# Mutating a nanobody against an ArnR1-like winged helix-turn-helix protein

A tyrosine on one of the target's helices is the most distinctive residue of this site, offering a ring to pack against and a hydroxyl to hydrogen bond with on a heavily charged surface. The target is an ArnR1-like winged helix-turn-helix domain-containing protein from the TACK group, and the binder is a nanobody. All structures and outcomes here are model predictions, so experiments could tell a different story.

Target sequence, possibly one domain of the protein: MRRKYRSHVGILLDILRAIDSEGRATISRIILIANIPYERLKPYLEKLLREGYIREVFESEKKLYEVTEKGYKLMHELQMIKRVFDRLGFPL

Starting nanobody: QVQLVESGGGLVQAGGSLRLSCAASGFTSSITTMAWYRQAPGKEREWVAAIYLKNDYTKYADSVKGRFTISRDNAKNTVYLQMNSLKPEDTAVYYCYVDSSDIYWGQGTQVTVSA

Here is the predicted structure of the unmutated complex.
Amino acid sequence: MRRKYRSHVGILLDILRAIDSEGRATISRIILIANIPYERLKPYLEKLLREGYIREVFESEKKLYEVTEKGYKLMHELQMIKRVFDRLGFPL
Amino acid sequence: QVQLVESGGGLVQAGGSLRLSCAASGFTSSITTMAWYRQAPGKEREWVAAIYLKNDYTKYADSVKGRFTISRDNAKNTVYLQMNSLKPEDTAVYYCYVDSSDIYWGQGTQVTVSA
């Protein structure tokens, strides 16, 4: 039985929604909510950080991630793409 | 059936205040996030403020910090946006946003700030 694969668009949206569902999220919470192992998550987080779509926040010595204003714009754009794919019946 | 009912928009002079409301009903899954977006004529829809129901953490766009306050009524699944010190550049259609099992948008309410 072959495993399902998500597109980069689907993965990015799932990561951003996972962070945003918590407001601020630890890496462990992102892994769980977005259903993505650390090794696959790491390069996405690095790109999102580098481009300013998310930022690191430190609270009580914990590293958390939160979506930036620029990141909310990306998340909205990805949601619009997902709506088109859902209407056409193509999963992301 | 899911419904988002927005109210509180209108015409106001610069420096004035408005309070927007969005009542959410018909959700079968827990709501995680409630937020406001806005769209000015000829511009893309932009995020304004969010509140996270897990811990009532709030976030604001830089352009509205210190002037707008997002809050909610714990009993009613209702989110509010208190908008003070309004400026003409705040003129837009304001949309309620809810994240639950899926993303839901309100119909929008017009806010017009005259100089």

Numbering runs sequentially along each chain, without an antibody scheme. That tyrosine, target Tyr72, meets binder Trp47, Tyr52 and Lys59. CDR1 lies against target Asp20 and Ser21, while CDR2 covers Glu22 to Arg24 and the strand carrying Glu66. CDR3 reaches target Arg17 and Gln79, and framework residues rest on target Glu69, Lys73 and His76.

## Trial 1: T32S and Y57D

Together, T32S in CDR1 and Y57D in CDR2 give a predicted loss against the starting design. Binder Ser32 still rests on target Ser21. Binder Tyr57 lies over target Gly23 and Arg24 and hydrogen bonds to Glu66, whereas the short aspartate makes no lasting contact. Binder Tyr52 also stops packing against target Glu22. Either mutation could be responsible, and the start remains the running best.

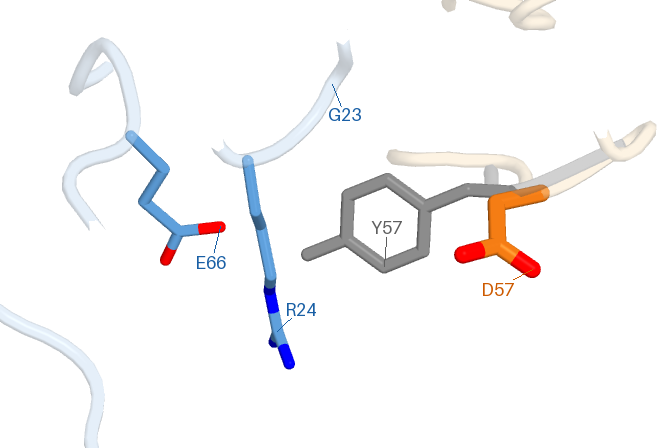
Y57D near target Gly23, Arg24 and Glu66, with the old side chain in gray, the new one in orange and target residues in blue. Each close-up shows one of several predicted models, with close polar atoms joined by dashes; some don't hold up in repeat predictions, and the text doesn't count them.

## Trial 2: Y52F

With Y52F in CDR2, predicted binding is essentially unchanged. Removing the hydroxyl costs the hydrogen bonds to target Asp20 and Tyr72, and the Glu22 contact goes too, but the ring stays against Asp20 and Gly23. This suggests that the ring matters more than its hydroxyl. The running best keeps tyrosine.

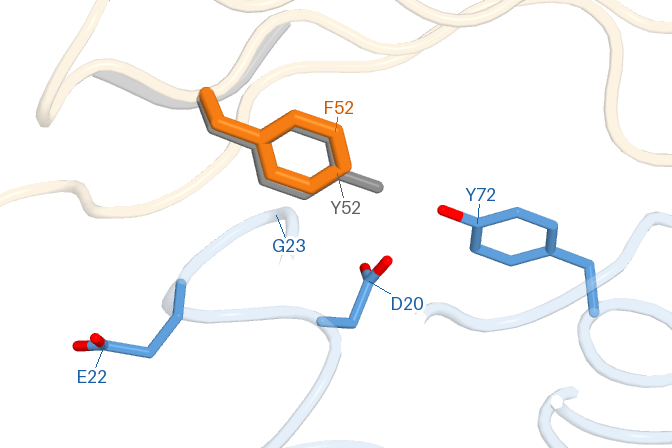
Y52F beside target Asp20, Glu22, Gly23 and Tyr72.

## Trial 3: Y52W

Y52W makes the nanobody far less likely to bind, by the model. No reliable placement on the target emerges, so there are no new contacts to read. The larger indole may fit poorly where tyrosine sits against target Asp20, Glu22 and Gly23. The mutation is dropped.

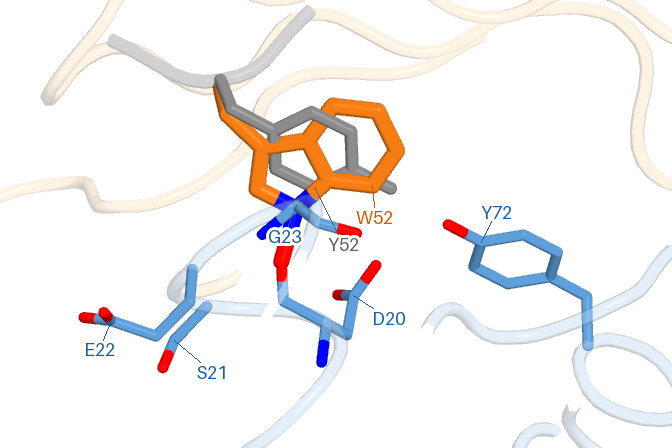
Y52W with target Asp20 to Gly23 and Tyr72.

## Trial 4: N55R and Y57R

The CDR2 pair N55R and Y57R scores far below the running best. Beforehand, binder Asn55 only grazes target Glu22, and Tyr57 contacts target Gly23, Arg24 and Glu66. Afterwards, the model cannot settle on a complex. Added positive charge near target Arg24 could be unfavorable, but the mutations cannot be judged separately, and neither is kept.

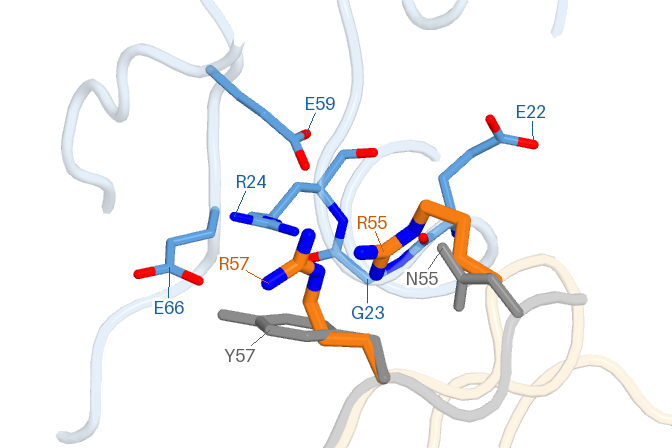
N55R and Y57R, laid onto the earlier design's pose, near target Glu22, Gly23, Arg24, Glu59 and Glu66.

## Trial 5: Y52W and S101A

Combining Y52W with S101A in CDR3 brings a large predicted loss. Binder Trp52 spreads over target Asp20 to Gly23 and hydrogen bonds to the Asp20 backbone. Meanwhile, binder Thr33 loses its own bond to that backbone, Thr32 leaves target Ser21, and binder Asp99 ends up near the like charge of target Asp20. Binder Ala101 skims target Arg17, just as serine does.

Since Y52W alone also scores far lower, tryptophan is the likely cause, perhaps because it crowds out CDR1. The pair is discarded.

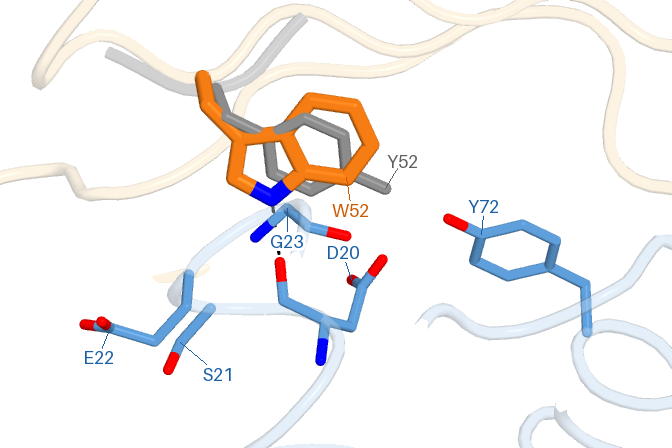
Y52W among target Asp20, Ser21, Glu22, Gly23 and Tyr72.

## Trial 6: Y97Q

Predicted binding is reduced by Y97Q in CDR3. Tyrosine hydrogen bonds to target Gln79, which glutamine hardly reaches, and new packing between binder Tyr37 and target His76 does not compensate. The missing ring may matter more than the missing bond, although this trial cannot distinguish them. Tyr97 stays.

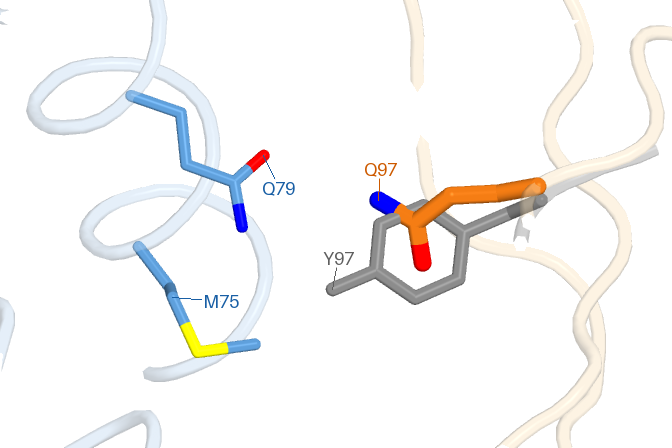
Y97Q next to target Met75 and Gln79.

## Trial 7: S101W

The S101W variant is predicted to bind more weakly. Binder Ser101 sits at the fringe of the interface, just brushing target Arg17. Trp101 hydrogen bonds to that arginine through its backbone, but the indole finds nothing to pack against. The contacts do not explain the loss, and the mutation is set aside.

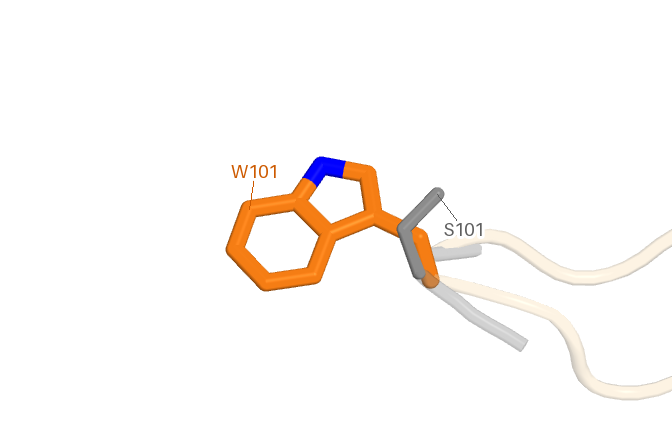
S101W, with no target residue close enough to be drawn.

## Trial 8: K59L

K59L in CDR2 scores far below the running best. Binder Lys59 forms a salt bridge with target Glu66, hydrogen bonds to the Val67 backbone and Tyr72, and lies against Tyr72. Leucine offers only packing, on target Tyr72 and Lys73, and the nanobody adopts a different pose. The lysine's charged tip plausibly helps set the binding orientation, and it is retained.

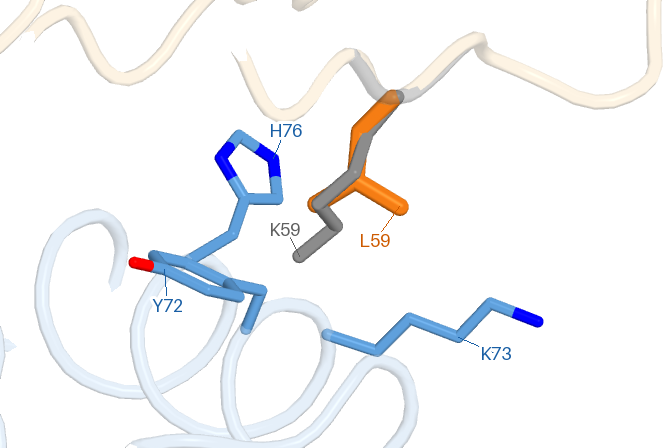
K59L, with the old binder laid onto the new pose, near target Tyr72, Lys73 and His76.

## Trial 9: S101D

S101D produces a predicted gain. Like serine, the aspartate has only marginal contact with target Arg17. Elsewhere, binder Lys54 gains packing on target Glu22, and binder Tyr97 loses its hydrogen bond to target Gln79, so that bond appears dispensable. Longer-range attraction to Arg17, which neither serine nor tryptophan offers, could explain the gain, though no new salt bridge appears. S101D joins the running best.

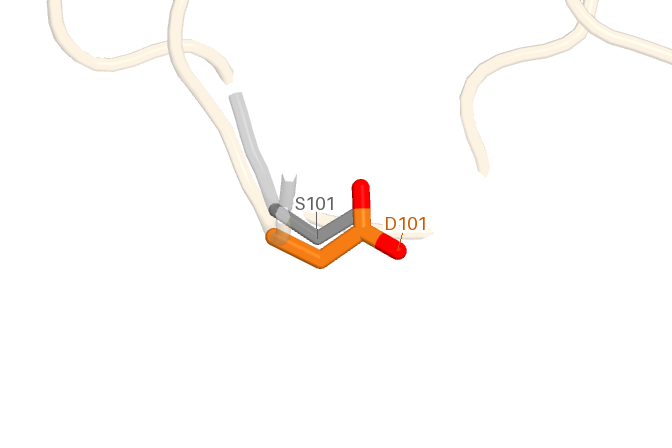
S101D, shown without target residues because none lies near enough.

## Trial 10: D99F

With D99F in CDR3, the design is much less likely to bind, by the model. Binder Asp99 forms a salt bridge with target Arg17, and the phenylalanine variant yields no trustworthy complex. An uncharged ring presumably cannot stand in for that charge pair, even with binder Asp101 nearby. Asp99 stays.

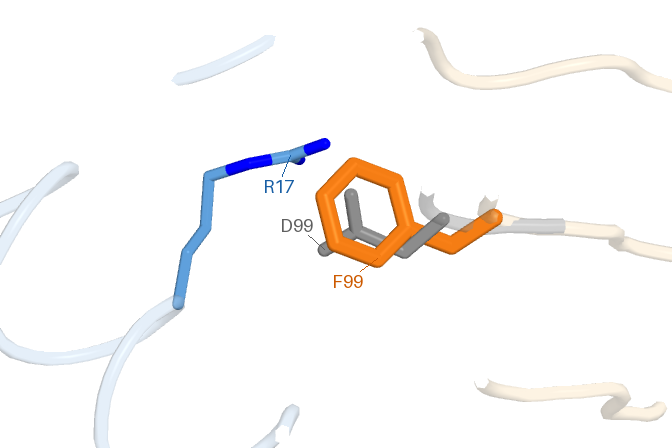
D99F beside target Arg17.

## Trial 11: D99Y

D99Y sharply reduces predicted binding. The salt bridge gives way to glancing contact with target Arg17 and Ser21. Binder Thr32 and Thr33 lose their holds on target Ser21 and Asp20, and binder Lys54 no longer packs against target Glu22. Both aromatic replacements thus point to a need for a small acidic side chain here. The running best is unchanged.

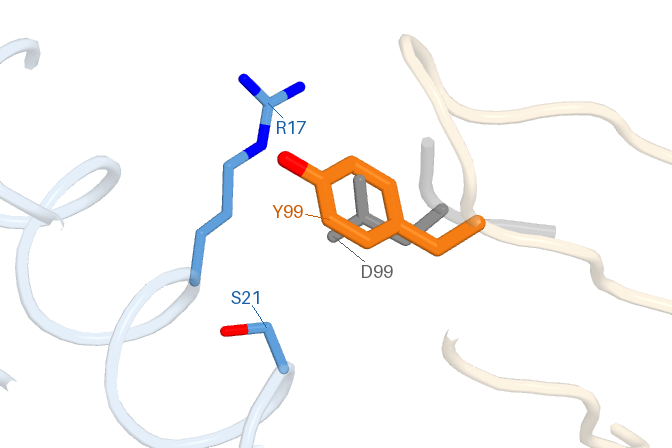
D99Y near target Arg17 and Ser21.

## Trial 12: Y97R

Y97R gives a predicted loss. In the running best, binder Tyr97 only brushes target Met75 and Gln79, whereas arginine forms a salt bridge with target Asp20. The backbones of binder Ser100 and Asp102 also gain hydrogen bonds to target Arg17.

However, binder Asp99 loses its bridge to Arg17 and sits near the like-charged target Asp20, and binder Lys54 loses its packing on target Glu22. The new charge pair seems to come at the expense of a more useful one. Tyr97 is kept.

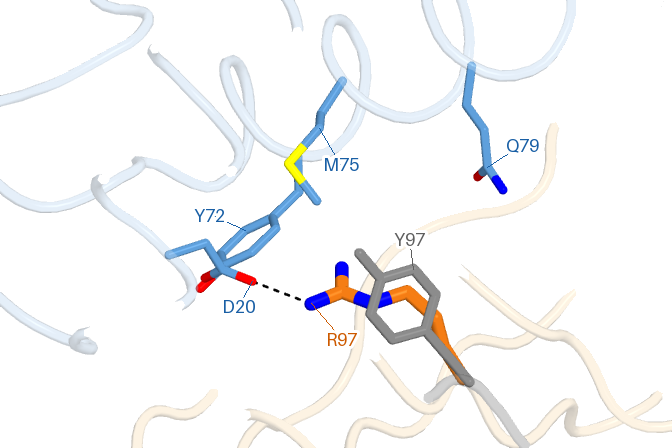
Y97R with target Asp20, Tyr72, Met75 and Gln79.

## Trial 13: T33N

The nanobody carrying T33N in CDR1 is predicted to bind more tightly. Asparagine preserves threonine's hydrogen bond to the backbone of target Asp20. Binder Lys59 adds packing on target Glu66 and the binder Ser100 backbone bonds to target Arg17, while binder Lys54 gives up packing on target Glu22. The amide's longer reach may let the surrounding loops settle more comfortably. T33N is carried forward with S101D.

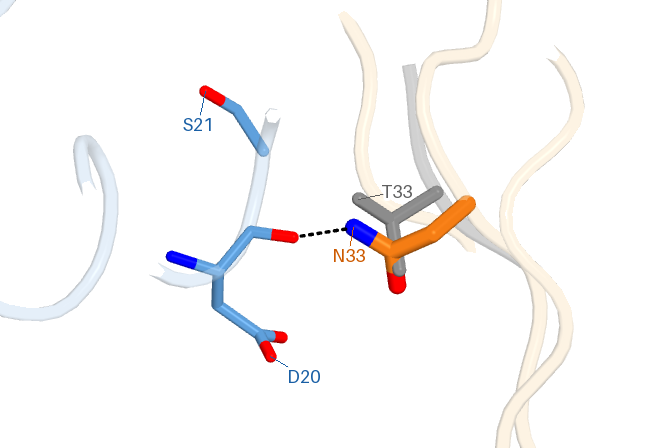
T33N beside target Asp20 and Ser21.

## Trial 14: Y52L and Y57R

Y52L with Y57R scores far below the running best. Binder Leu52 touches target Ser21, giving up tyrosine's packing on Asp20 and Gly23 and its bonds to Asp20 and Tyr72. Binder Arg57 trades tyrosine's hydrogen bonds to target Arg24 and Glu66 for a salt bridge with Glu66, but lies against the like-charged Arg24. Binder Lys54 regains packing on target Glu22.

The lost ring at binder position 52 and repulsion at 57 are both plausible causes. Neither is isolated, and both mutations are dropped.

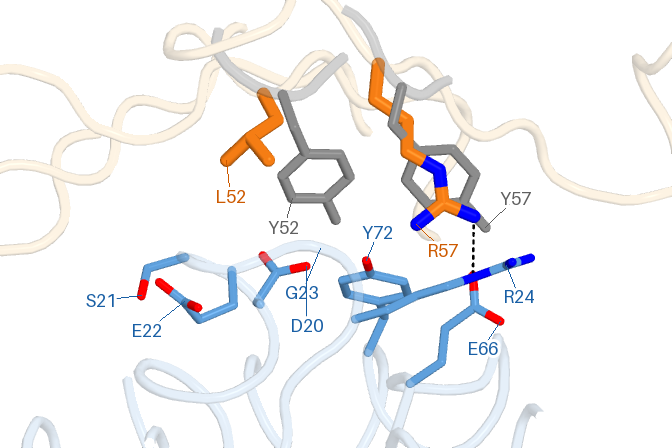
Y52L and Y57R with target Asp20 to Arg24, Glu66 and Tyr72.

## Trial 15: Y57D

On its own, Y57D leaves predicted binding about the same. Aspartate loses tyrosine's contacts with target Gly23, Arg24 and Glu66, and binder Lys59 loses both its packing and its salt bridge with Glu66. The contacts do not explain why this costs so little.

The result casts some suspicion on T32S in trial 1, although the background has since changed. It also suggests that Lys59 contributes more than a salt bridge. The running best keeps Tyr57.

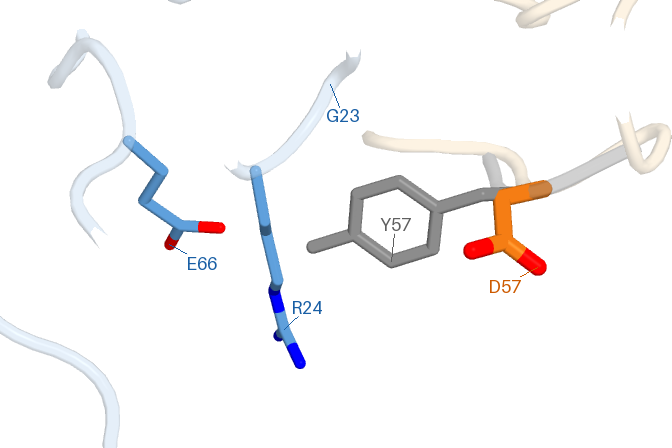
Y57D alongside target Gly23, Arg24 and Glu66.

## Trial 16: D56N and I103M

With D56N in CDR2 and I103M in CDR3, predicted binding is improved. Binder position 56 has no persistent target contact either way. Methionine keeps isoleucine's packing on target Arg17 and Gln79 and extends to Leu13, while its backbone hydrogen bond switches from target Arg83 to Gln79. Binder Trp105 also gains a hydrogen bond to Gln79.

A longer, flexible side chain reaching a hydrophobic spot is an appealing explanation, but removing the charge at position 56 could contribute too. Both mutations are carried forward.

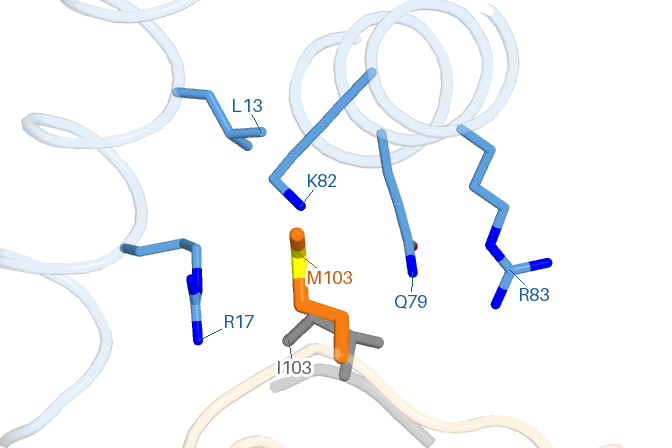
I103M among target Leu13, Arg17, Gln79, Lys82 and Arg83.

## Trial 17: N33A and M103I

Pairing N33A with the reversal M103I causes a large predicted loss. The model finds no dependable pose. Alanine cannot make asparagine's side-chain bond to the target Asp20 backbone, and isoleucine would presumably give up target Leu13. Earlier designs dock with Ile103, which makes N33A the stronger suspect, but it is not tested alone. Neither mutation is kept.

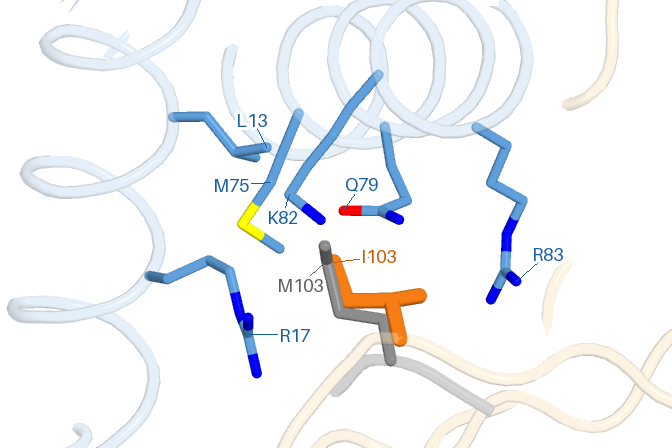
M103I near target Leu13, Arg17, Met75, Gln79, Lys82 and Arg83.

## The overall best: T33N, D56N, S101D and I103M

The design from trial 16 is the overall best. It scores far above the start, and its interface is predicted with confidence.

Final nanobody: QVQLVESGGGLVQAGGSLRLSCAASGFTSSITNMAWYRQAPGKEREWVAAIYLKNNYTKYADSVKGRFTISRDNAKNTVYLQMNSLKPEDTAVYYCYVDSDDMYWGQGTQVTVSA

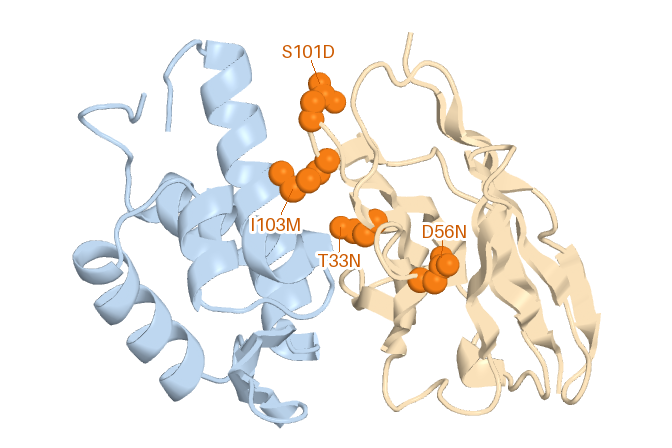
The whole final complex, with the target in pale blue, the binder in pale orange and the side chains that differ from the start as orange spheres.

## What this target wants from a binder

The predictions favor well-placed polar anchors on the binder: aspartate at 99 facing target Arg17, lysine at 59 reaching target Glu66, Val67 and Tyr72, and a hydrogen-bonding side chain at 33, preferably asparagine, for the target Asp20 backbone. Binder position 52 suits a single aromatic ring, tyrosine or phenylalanine, over target Asp20 and Gly23.

Around these anchors, the model prefers tyrosine at binder position 97 and aspartate at 101, plus methionine at 103 in combination with asparagine at 56. Tyr57 looks well connected but is replaceable by aspartate in at least one background. Framework Glu44, Arg45, Trp47 and Trp105 line the target helix that carries Tyr72 and His76, though no mutation tests them.

The predictions argue against tryptophan at binder position 52 or 101, aromatics at 99, leucine at 59, and glutamine or arginine at 97. Arginine at 55 or 57, leucine at 52, alanine at 33 and serine at 32 deserve caution, but appear only in paired mutations. On this surface, a new contact tends to be predicted as a poor trade when it displaces the binder's hold on target Arg17 or the Asp20 backbone.